# Antibody Fv substitutions against a YlbF family regulator

Target, a YlbF family regulator from Coprobacillaceae: MNEKIDNLVCAIKEDQRYINFIEASKLLEREDVHQLLIQYQTVLSKLNELKQFDQYIDNSKIRKELKDIKMQMASDDIIQNYYQCYHELNDLLAHVTHIVFNGISDSLDMTGINL

Starting Fv, numbered sequentially along each chain: VH: QVQLPESGPRLVKPSETLSLTCSVSGESITSGDYEWTWIRQHPGKGLEWIGNIDKNGMTFYSPSLKTRLTISIDTSKNQFYLRLNSATAADTAVYYCARLGPVDPSKPFKDFGMDVWGQGTTVTVSS VL: DIVMTQSPLSLPVTPGEPASISCRSSQSLQPYKDLYLLDWYLQKPGQSPQLLIYLASNRASGVPDRFSGSGSGTYFTLKISRVEAEDVGVYYCMQGWIDPLTFGQGTKVEIK

In silico complex, binder last:
């Protein structure tokens, strides 16, 4: 069993979708990209702190700040390539999972499983 | 298929509170990072933004209405609400709810803008 | 507040011919690379508005490719390459960059 599982893992790691994801992940370490991801977390934390006063405080400034960061991330080629590669790898892993479950039981509902 | 039916009284007396409900069907109101939106359209006029609420209850209001306006959300009922206090004839309009993106930079560009709208409900403010 | 000004306000069209609607903002909208938070909506007679174009140039799902959007900064354009009878209604641009979200006054497109 363990040897066959190890063979499957090796096959996944040799797949171009896995390789693409690993290379895309390395590009996220670039300083400007990393700082943008930190800014996103910072603004989310700030928004959570303001939540309790929302009814009585104009949040348009913080809303614009969050929108700006989301749009910078959405337009960044490195970040978007990472998410594209992530989704392609995730689709591969979901397909593998569905094949395994279908092979074990014909009664399994393949639509209910996500990676 | 996502649908956003609006409901509430069609006639409101001056000085009373205008109250509307938007029911979200076909998805959970929390299933993305959408903002849930109220828009109105005065008779023979264009579209006016009222305000938004997110799944966590954070609200964003039109400055012109903010002093009279409350938008709220009930995630267990899959609904969000509009309350506009001290109604006047100037509040007579068709009221729409809508779903607003962008919500998640970790996903491909989808659901930007107000991609789903309710059918609209007419509210008349009159004696 | 950002004022959105549409031109023309009334646009009589002949089916099969091109049409163009412009939208000008009182402030330059911020670019995010080539993206602008500028949408186009169509309200057909008796219906709710429907999204046509988002981010200035992206067609919404199910929108025919005869619709296209372009522009930058303060000036944006919606084009219909060949107008069809079902394209009648009121077209609105909207900026989504700065609260309050604001619409243009609308362009009524109707058959001559």
């Amino acid at each position: 069993m363990n040897e066959k599982i190890d063979n499957l893992v090796c096959a996944i790691k040799e797949d171009q979708r896995y390789i693409n994801f690993i290379e895309a992940s390395k590009l996220l370490e670039r300083e400007d990209v990393h700082q943008l991801l930190i800014q996103y977390q910072t603004v989310l934390s700030k928004l959570n702190e303001l939540k309790q006063f929302d009814q009585y405080i104009d949040n348009s400034k913080i809303r614009k700040e969050l929108k700006d960061i989301k749009m910078q991330m959405a337009s960044d080629d490195i970040i978007q390539n990472y998410y594209q590669c992530y989704h392609e790898l995730n689709d591969l892993l979901a397909h593998v999972t569905h094949i395994v479950f279908n092979g074990i039981s014909d009664s399994l509902d393949m639509t209910g499983i996500n990676l | 298929q996502v649908q956003l039916p609006e409901s509430g009284p069609r006639l409101v007396k001056p000085s009373e509170t205008l109250s509307l409900t938007c029911s979200v069907s076909g998805e959970s109101i929390t299933s993305g990072d959408y903002e849930w939106t109220w828009i109105r359209q005065h008779p023979g006029k264009g579209l006016e933004w009222i305000g938004n609420i997110d799944k966590n209850g954070m609200t964003f209001y039109s400055p012109s209405l903010k002093t009279r306006l409350t938008i709220s959300i009930d995630t267990s009922k899959n609904q969000f609400y509009l309350r506009l206090n001290s109604a006047t004839a100037a509040d007579t309009a068709v009221y729409y709810c809508a779903r607003l993106g962008p919500v998640d930079p970790s996903k491909p560009f989808k659901d930007f803008g107000m991609d789903v709208w309710g059918q609209g409900t007419t509210v008349t403010v009159s004696s | 507040d950002i004022v959105m000004t549409q031109s023309p306000l009334s646009l009589p069209v002949t089916p099969g011919e091109p049409a163009s609607i412009s939208c000008r903002s009182s402030q330059s909208l911020q670019p995010y690379k080539d993206l602008y938070l500028l949408d186009w909506y169509l309200q057909k007679p008796g219906q709710s508005p429907q999204l046509l174009i988002y981010l200035a140039s992206n067609r919404a799902s199910g929108v025919p490719d005869r619709f296209s959007g372009s522009g930058s900064g303060t000036y944006f354009t919606l084009k219909i390459s060949r107008v069809e009878a079902e394209d009648v209604g009121v077209y609105y641009c909207m900026q989504g960059w700065i609260d309050p979200l604001t619409f243009g006054q609308g362009t009524k497109v109707e058959i001559k």

All structures and effects on binding were computed, not measured.

## VH Arg52, VH Leu109 and VL Asn99

With arginine in place of VH Asn52, leucine in place of VH Phe109 and asparagine in place of VL Asp99, the predicted effect was strongly negative. No reliable pose emerged. Removing the aspartate's salt bridge to target Arg63 while adding a positive charge nearby may have turned attraction into repulsion.

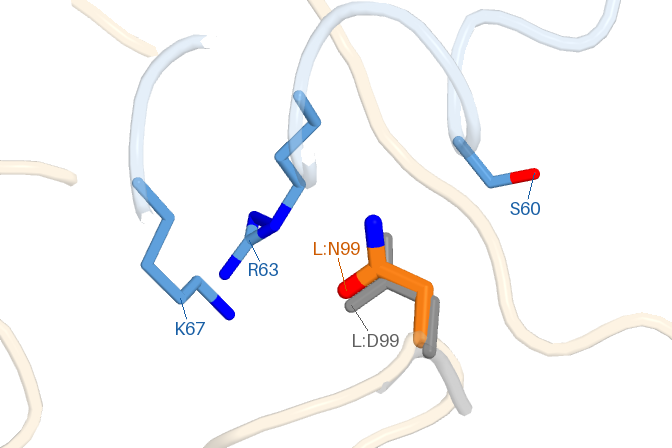
Asparagine (orange) in place of VL Asp99 (gray), overlaid on the earlier pose beside target Ser60, Arg63 and Lys67 (blue). Dashes in these pictures mark polar contacts in a single prediction; only those that persist from model to model count as bonds in the text.

## VH Val35, VH Tyr106 and VL Ala32

Valine in place of VH Glu35, tyrosine in place of VH Ser106 and alanine in place of VL Tyr32 had a large negative predicted effect. The mutant could not be placed confidently. It lacked the glutamate that had paired with target Arg63 and the ring that had covered target Asp68 and Met71.

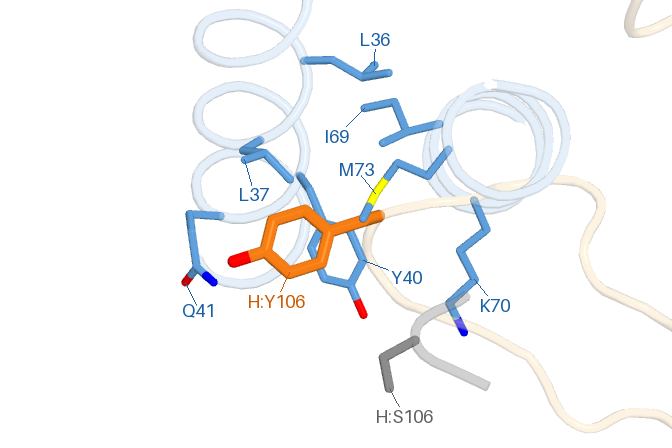
Tyrosine in place of VH Ser106, overlaid on the earlier pose near target Tyr40, Lys70 and Met73.

## VH Val57, VL Thr33 and VL Glu99

For valine in place of VH Gly57, threonine in place of VL Lys33 and glutamate in place of VL Asp99, the predicted effect was negative. Glutamate preserved the salt bridge to target Arg63, but neutral threonine could not replace the lysine's bridge to target Asp77, a plausible cost.

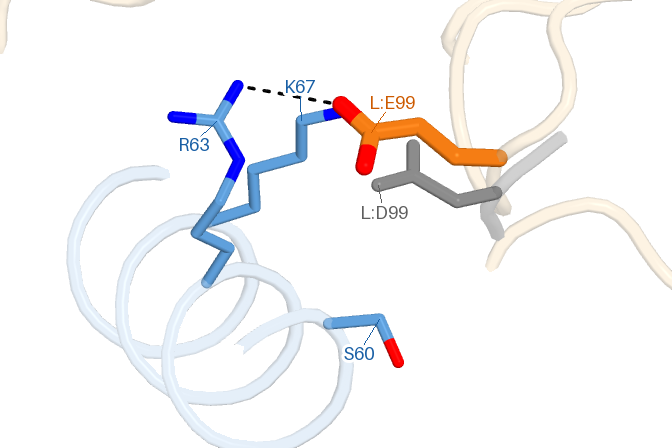
Glutamate in place of VL Asp99, with target Ser60, Arg63 and Lys67.

## VH Ser35, VH Asn106 and VL Met37

This mutant carried serine in place of VH Glu35, asparagine in place of VH Ser106 and methionine in place of VL Leu37. The predicted effect was strongly negative. An acidic partner of target Arg63 was again missing, though without a dependable pose the cause remained uncertain.

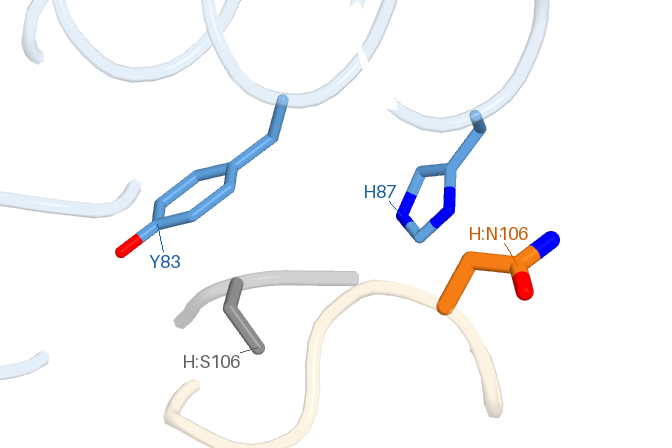
Asparagine in place of VH Ser106, overlaid on the earlier pose beside target Tyr83 and His87.

## VH Met100, VH Phe108 and VL Glu99

Methionine in place of VH Leu100, phenylalanine in place of VH Pro108 and glutamate in place of VL Asp99 gave a negative predicted effect. The phenylalanine reached target Gln80 and Tyr83, but the binder shifted and VH Pro105 lost its packing against target Lys70 and Met73, perhaps outweighing that gain.

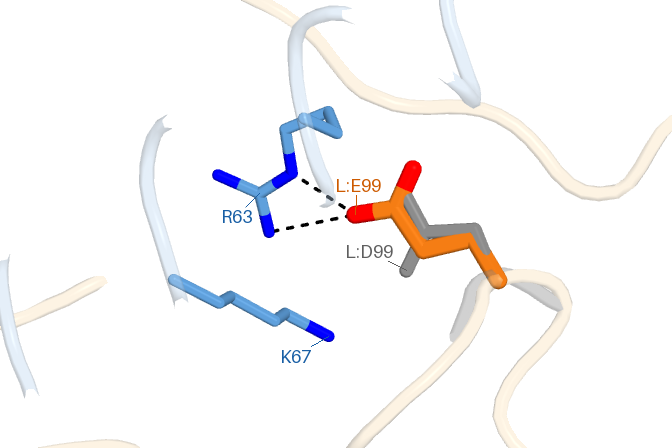
Glutamate in place of VL Asp99 near target Arg63 and Lys67, with the old binder overlaid on the new pose.

## VH Gln35, VH Gln56 and VL Gly30

With glutamine in place of both VH Glu35 and VH Asn56, and glycine in place of VL Gln30, the prediction was negative. VH Gln56 settled against target Lys51, but VH Gln35 only grazed target Arg63. An amide of similar size apparently could not stand in for the charged glutamate.

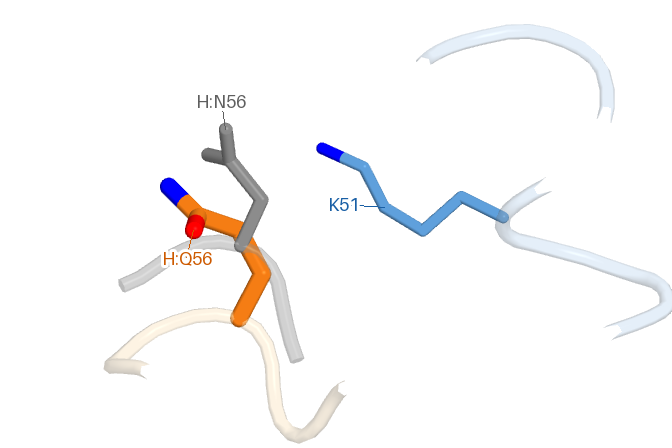
Glutamine in place of VH Asn56, with target Lys51.

## VH Trp102, VH Ser107 and VL Asn32

Tryptophan in place of VH Pro102, serine in place of VH Lys107 and asparagine in place of VL Tyr32 had a negative predicted effect. The tryptophan met target Lys67, and the serine backbone bonded to target His87. These gains may not have repaid the loss of the tyrosine's contacts with target Asp68 and Met71, or of the bond from VH Pro105 to target Gln80.

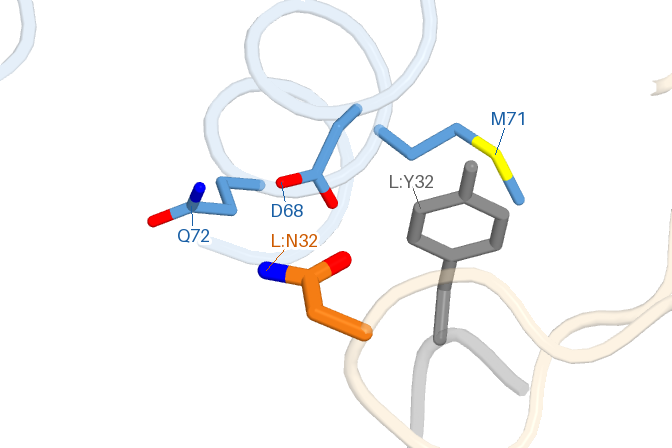
Asparagine in place of VL Tyr32 near target Asp68, Met71 and Gln72, with the old binder overlaid on the new pose.

## VH Leu102, VH Tyr105 and VL Trp99

For leucine in place of VH Pro102, tyrosine in place of VH Pro105 and tryptophan in place of VL Asp99, the predicted effect was sharply negative. The pose was unresolved. Tyrosine may have crowded the proline's seat on target Lys70 and Met73, while tryptophan offered target Arg63 no countercharge.

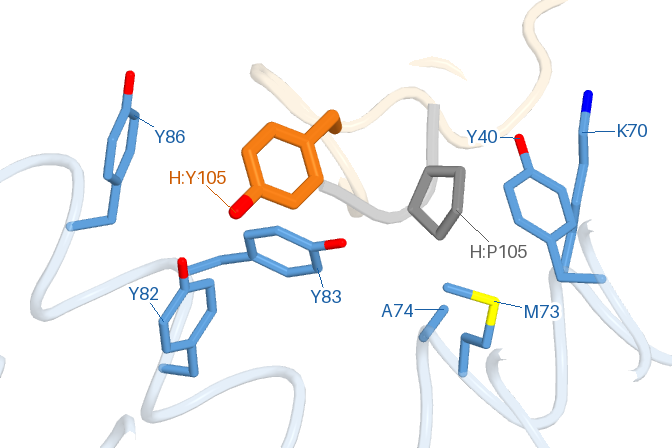
Tyrosine in place of VH Pro105, overlaid on the earlier pose near target Lys70, Met73, Ala74 and Tyr83.

## VH Gly100, VH Ile103 and VL Tyr97

Glycine in place of VH Leu100, isoleucine in place of VH Val103 and tyrosine in place of VL Trp97 had a positive predicted effect, and this mutant became the working design. The tryptophan had simply rested on target Lys64. Tyrosine, whose hydroxyl can both donate and accept hydrogen bonds, packed against and bonded to target Lys64 and Asp68.

The isoleucine lay against target Lys70, which valine had only brushed, and bonded to it through the backbone. Glycine made no lasting contact, while VH Asn52 gained a hydrogen bond to target Arg63. The added bonds probably helped, but no substitution was tested alone.

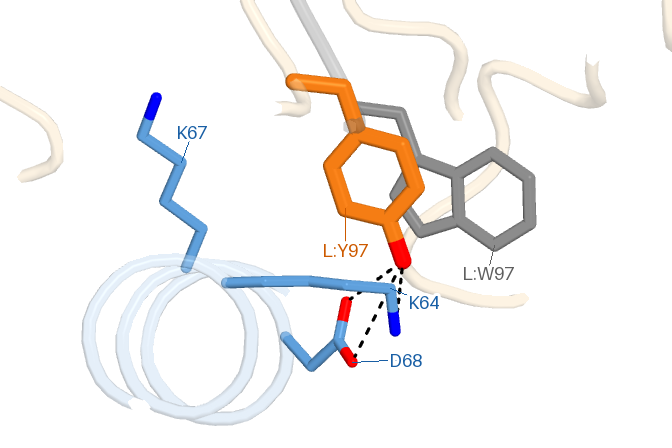
Tyrosine in place of VL Trp97, with target Lys64, Lys67 and Asp68.

## VH Trp35, VH Tyr52 and VL Trp98

With tryptophan in place of both VH Glu35 and VL Ile98, and tyrosine in place of VH Asn52, the predicted effect was strongly negative. VL Trp98 maintained packing on target Lys64, but the VH substitutions removed a salt bridge and a hydrogen bond to target Arg63, and the binder moved. Bulky rings seemed poorly suited to those polar roles.

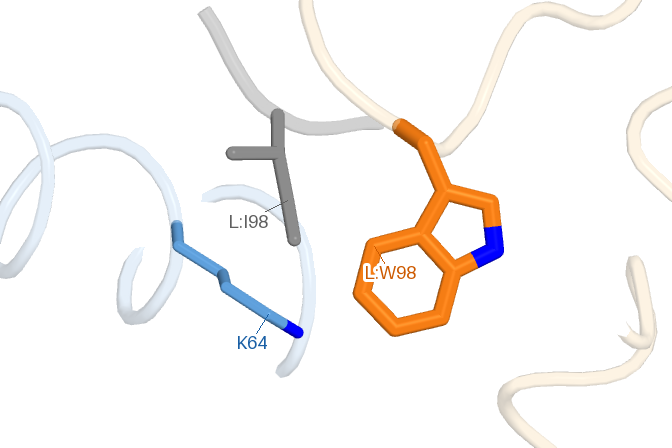
Tryptophan in place of VL Ile98, with target Lys64.

## VH Leu109, VL Leu98 and VL Phe101

Leucine in place of both VH Phe109 and VL Ile98, with phenylalanine in place of VL Leu101, was predicted to be roughly neutral and was not kept. VL Leu98 still lay on target Lys64. New packing by VH Leu109 on target Met71 and Ala74, and by VL Phe101 on target Arg63, brought no net benefit.

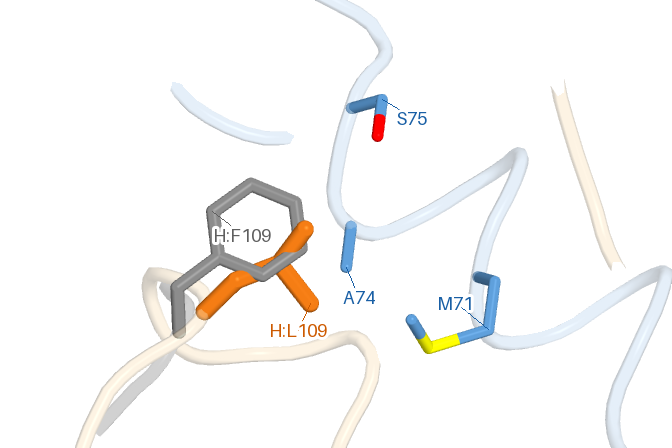
Leucine in place of VH Phe109, with target Met71, Ala74 and Ser75.

## VL Ser32, VL Arg35 and VL Tyr99

This mutant had serine in place of VL Tyr32, arginine in place of VL Leu35 and tyrosine in place of VL Asp99. Its predicted effect was strongly negative, with no trustworthy pose. Polar side chains probably covered target Met71 poorly, and tyrosine could not supply the salt bridge to target Arg63.

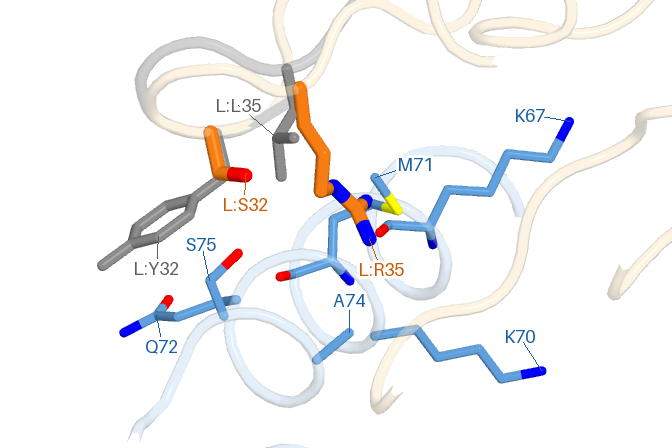
Serine in place of VL Tyr32 and arginine in place of VL Leu35, overlaid on the earlier pose near target Met71, Gln72 and Ser75.

## VH Pro35, VH Ala105 and VL Tyr96

Proline in place of VH Glu35, alanine in place of VH Pro105 and tyrosine in place of VL Gly96 produced a negative predicted effect. The tyrosine retained glycine's backbone bond to target Lys67. The likelier costs lay elsewhere: target Arg63 lost its bonds to VH Glu35 and VH Asn52, and the alanine held target Met73 but released target Lys70 and Gln80.

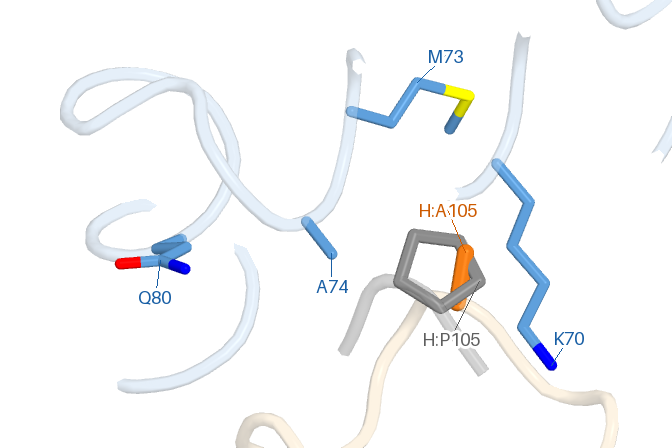
Alanine in place of VH Pro105, with target Lys70, Met73, Ala74 and Gln80.

## VH Gly60, VL Tyr35 and VL Trp55

For glycine in place of VH Phe60, tyrosine in place of VL Leu35 and tryptophan in place of VL Leu55, the predicted effect was positive, making this the working design. Both new rings lay against target Met71, as the leucines had, and the tyrosine also reached target Ser75. Aromatic faces pair well with methionine's polarizable sulfur, which may have contributed.

Glycine gave up the phenylalanine's packing on target Leu47, Asn59 and Arg63. Removing that bulk possibly let the loop settle, since VH Thr59 and VH Tyr61 gained contacts with target Asp54. The combination improved the prediction even though VH Glu35 lost its salt bridge to target Arg63.

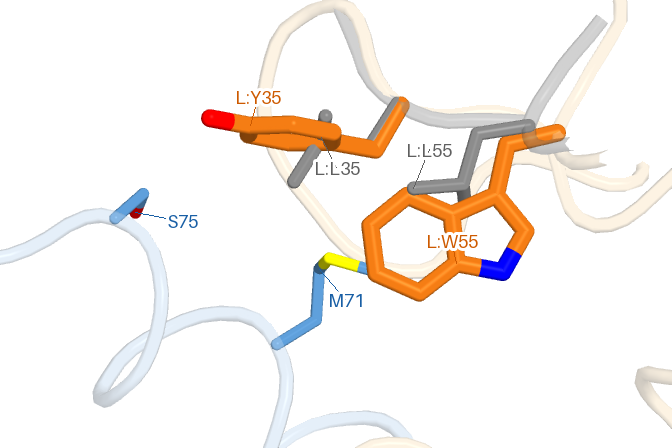
Tyrosine in place of VL Leu35 and tryptophan in place of VL Leu55, with target Met71 and Ser75.

## VH Lys60, VH Arg107 and VL Ala31

Lysine in place of VH Gly60, arginine in place of VH Lys107 and alanine in place of VL Pro31 had a large negative predicted effect. No convincing pose was found. The new lysine may have repelled target Arg63, and alanine may have loosened the packing that proline had provided on target Asp68 and Met71.

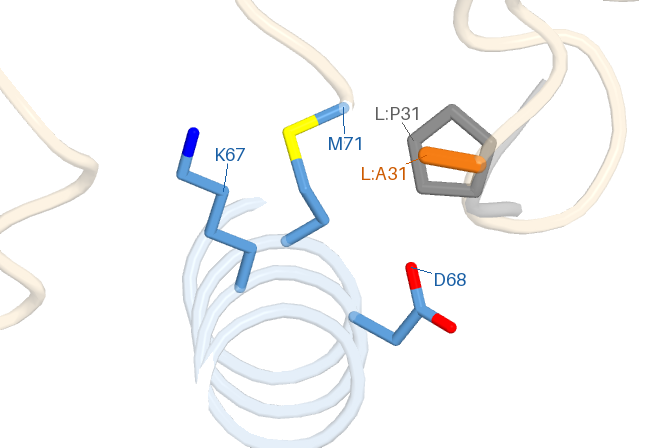
Alanine in place of VL Pro31, overlaid on the earlier pose beside target Lys67, Asp68 and Met71.

## The final design

The best design carried VH Gly60, Gly100 and Ile103 together with VL Tyr35, Trp55 and Tyr97. Relative to the start, their combined predicted effect was strongly positive, although confidence in the modelled interface was only moderate.

Final sequence: VH: QVQLPESGPRLVKPSETLSLTCSVSGESITSGDYEWTWIRQHPGKGLEWIGNIDKNGMTGYSPSLKTRLTISIDTSKNQFYLRLNSATAADTAVYYCARGGPIDPSKPFKDFGMDVWGQGTTVTVSS VL: DIVMTQSPLSLPVTPGEPASISCRSSQSLQPYKDYYLLDWYLQKPGQSPQLLIYWASNRASGVPDRFSGSGSGTYFTLKISRVEAEDVGVYYCMQGYIDPLTFGQGTKVEIK

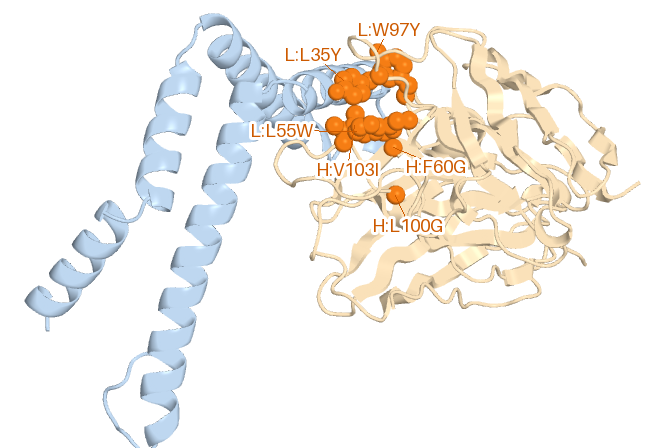
The final complex, with the target pale blue, the binder pale orange and side chains differing from the start as orange spheres.

## What the predictions favored

Because substitutions came in groups, each preference was an inference. Around target Arg63, the predictions favored acidic VL Asp99 and small, polar VH Asn52. Every mutant replacing VH Glu35 also fared worse, although its salt bridge was absent from the final model.

Target Met71 was best served by rings: VL Pro31, Tyr32, Tyr35 and Trp55. Target Lys64 and Asp68 suited the hydrogen-bonding aromatic VL Tyr97, with hydrophobic VL Ile98 alongside. Nonpolar VH Ile103 and VH Pro105 covered target Lys70, and small VH Ser106 met target Tyr83 and His87. Near target Asp54 and Gln55, the favored arrangement combined hydrogen bonds from VH Thr59 and VH Lys66 with packing by VH Tyr61, next to VH Gly60.

The predictions argued against removing acids or adding positive charge near target Arg63, stripping the nonpolar cover from target Met71, and replacing VH Pro105 or enlarging VH Ser106. New contacts did not reliably make up for such changes.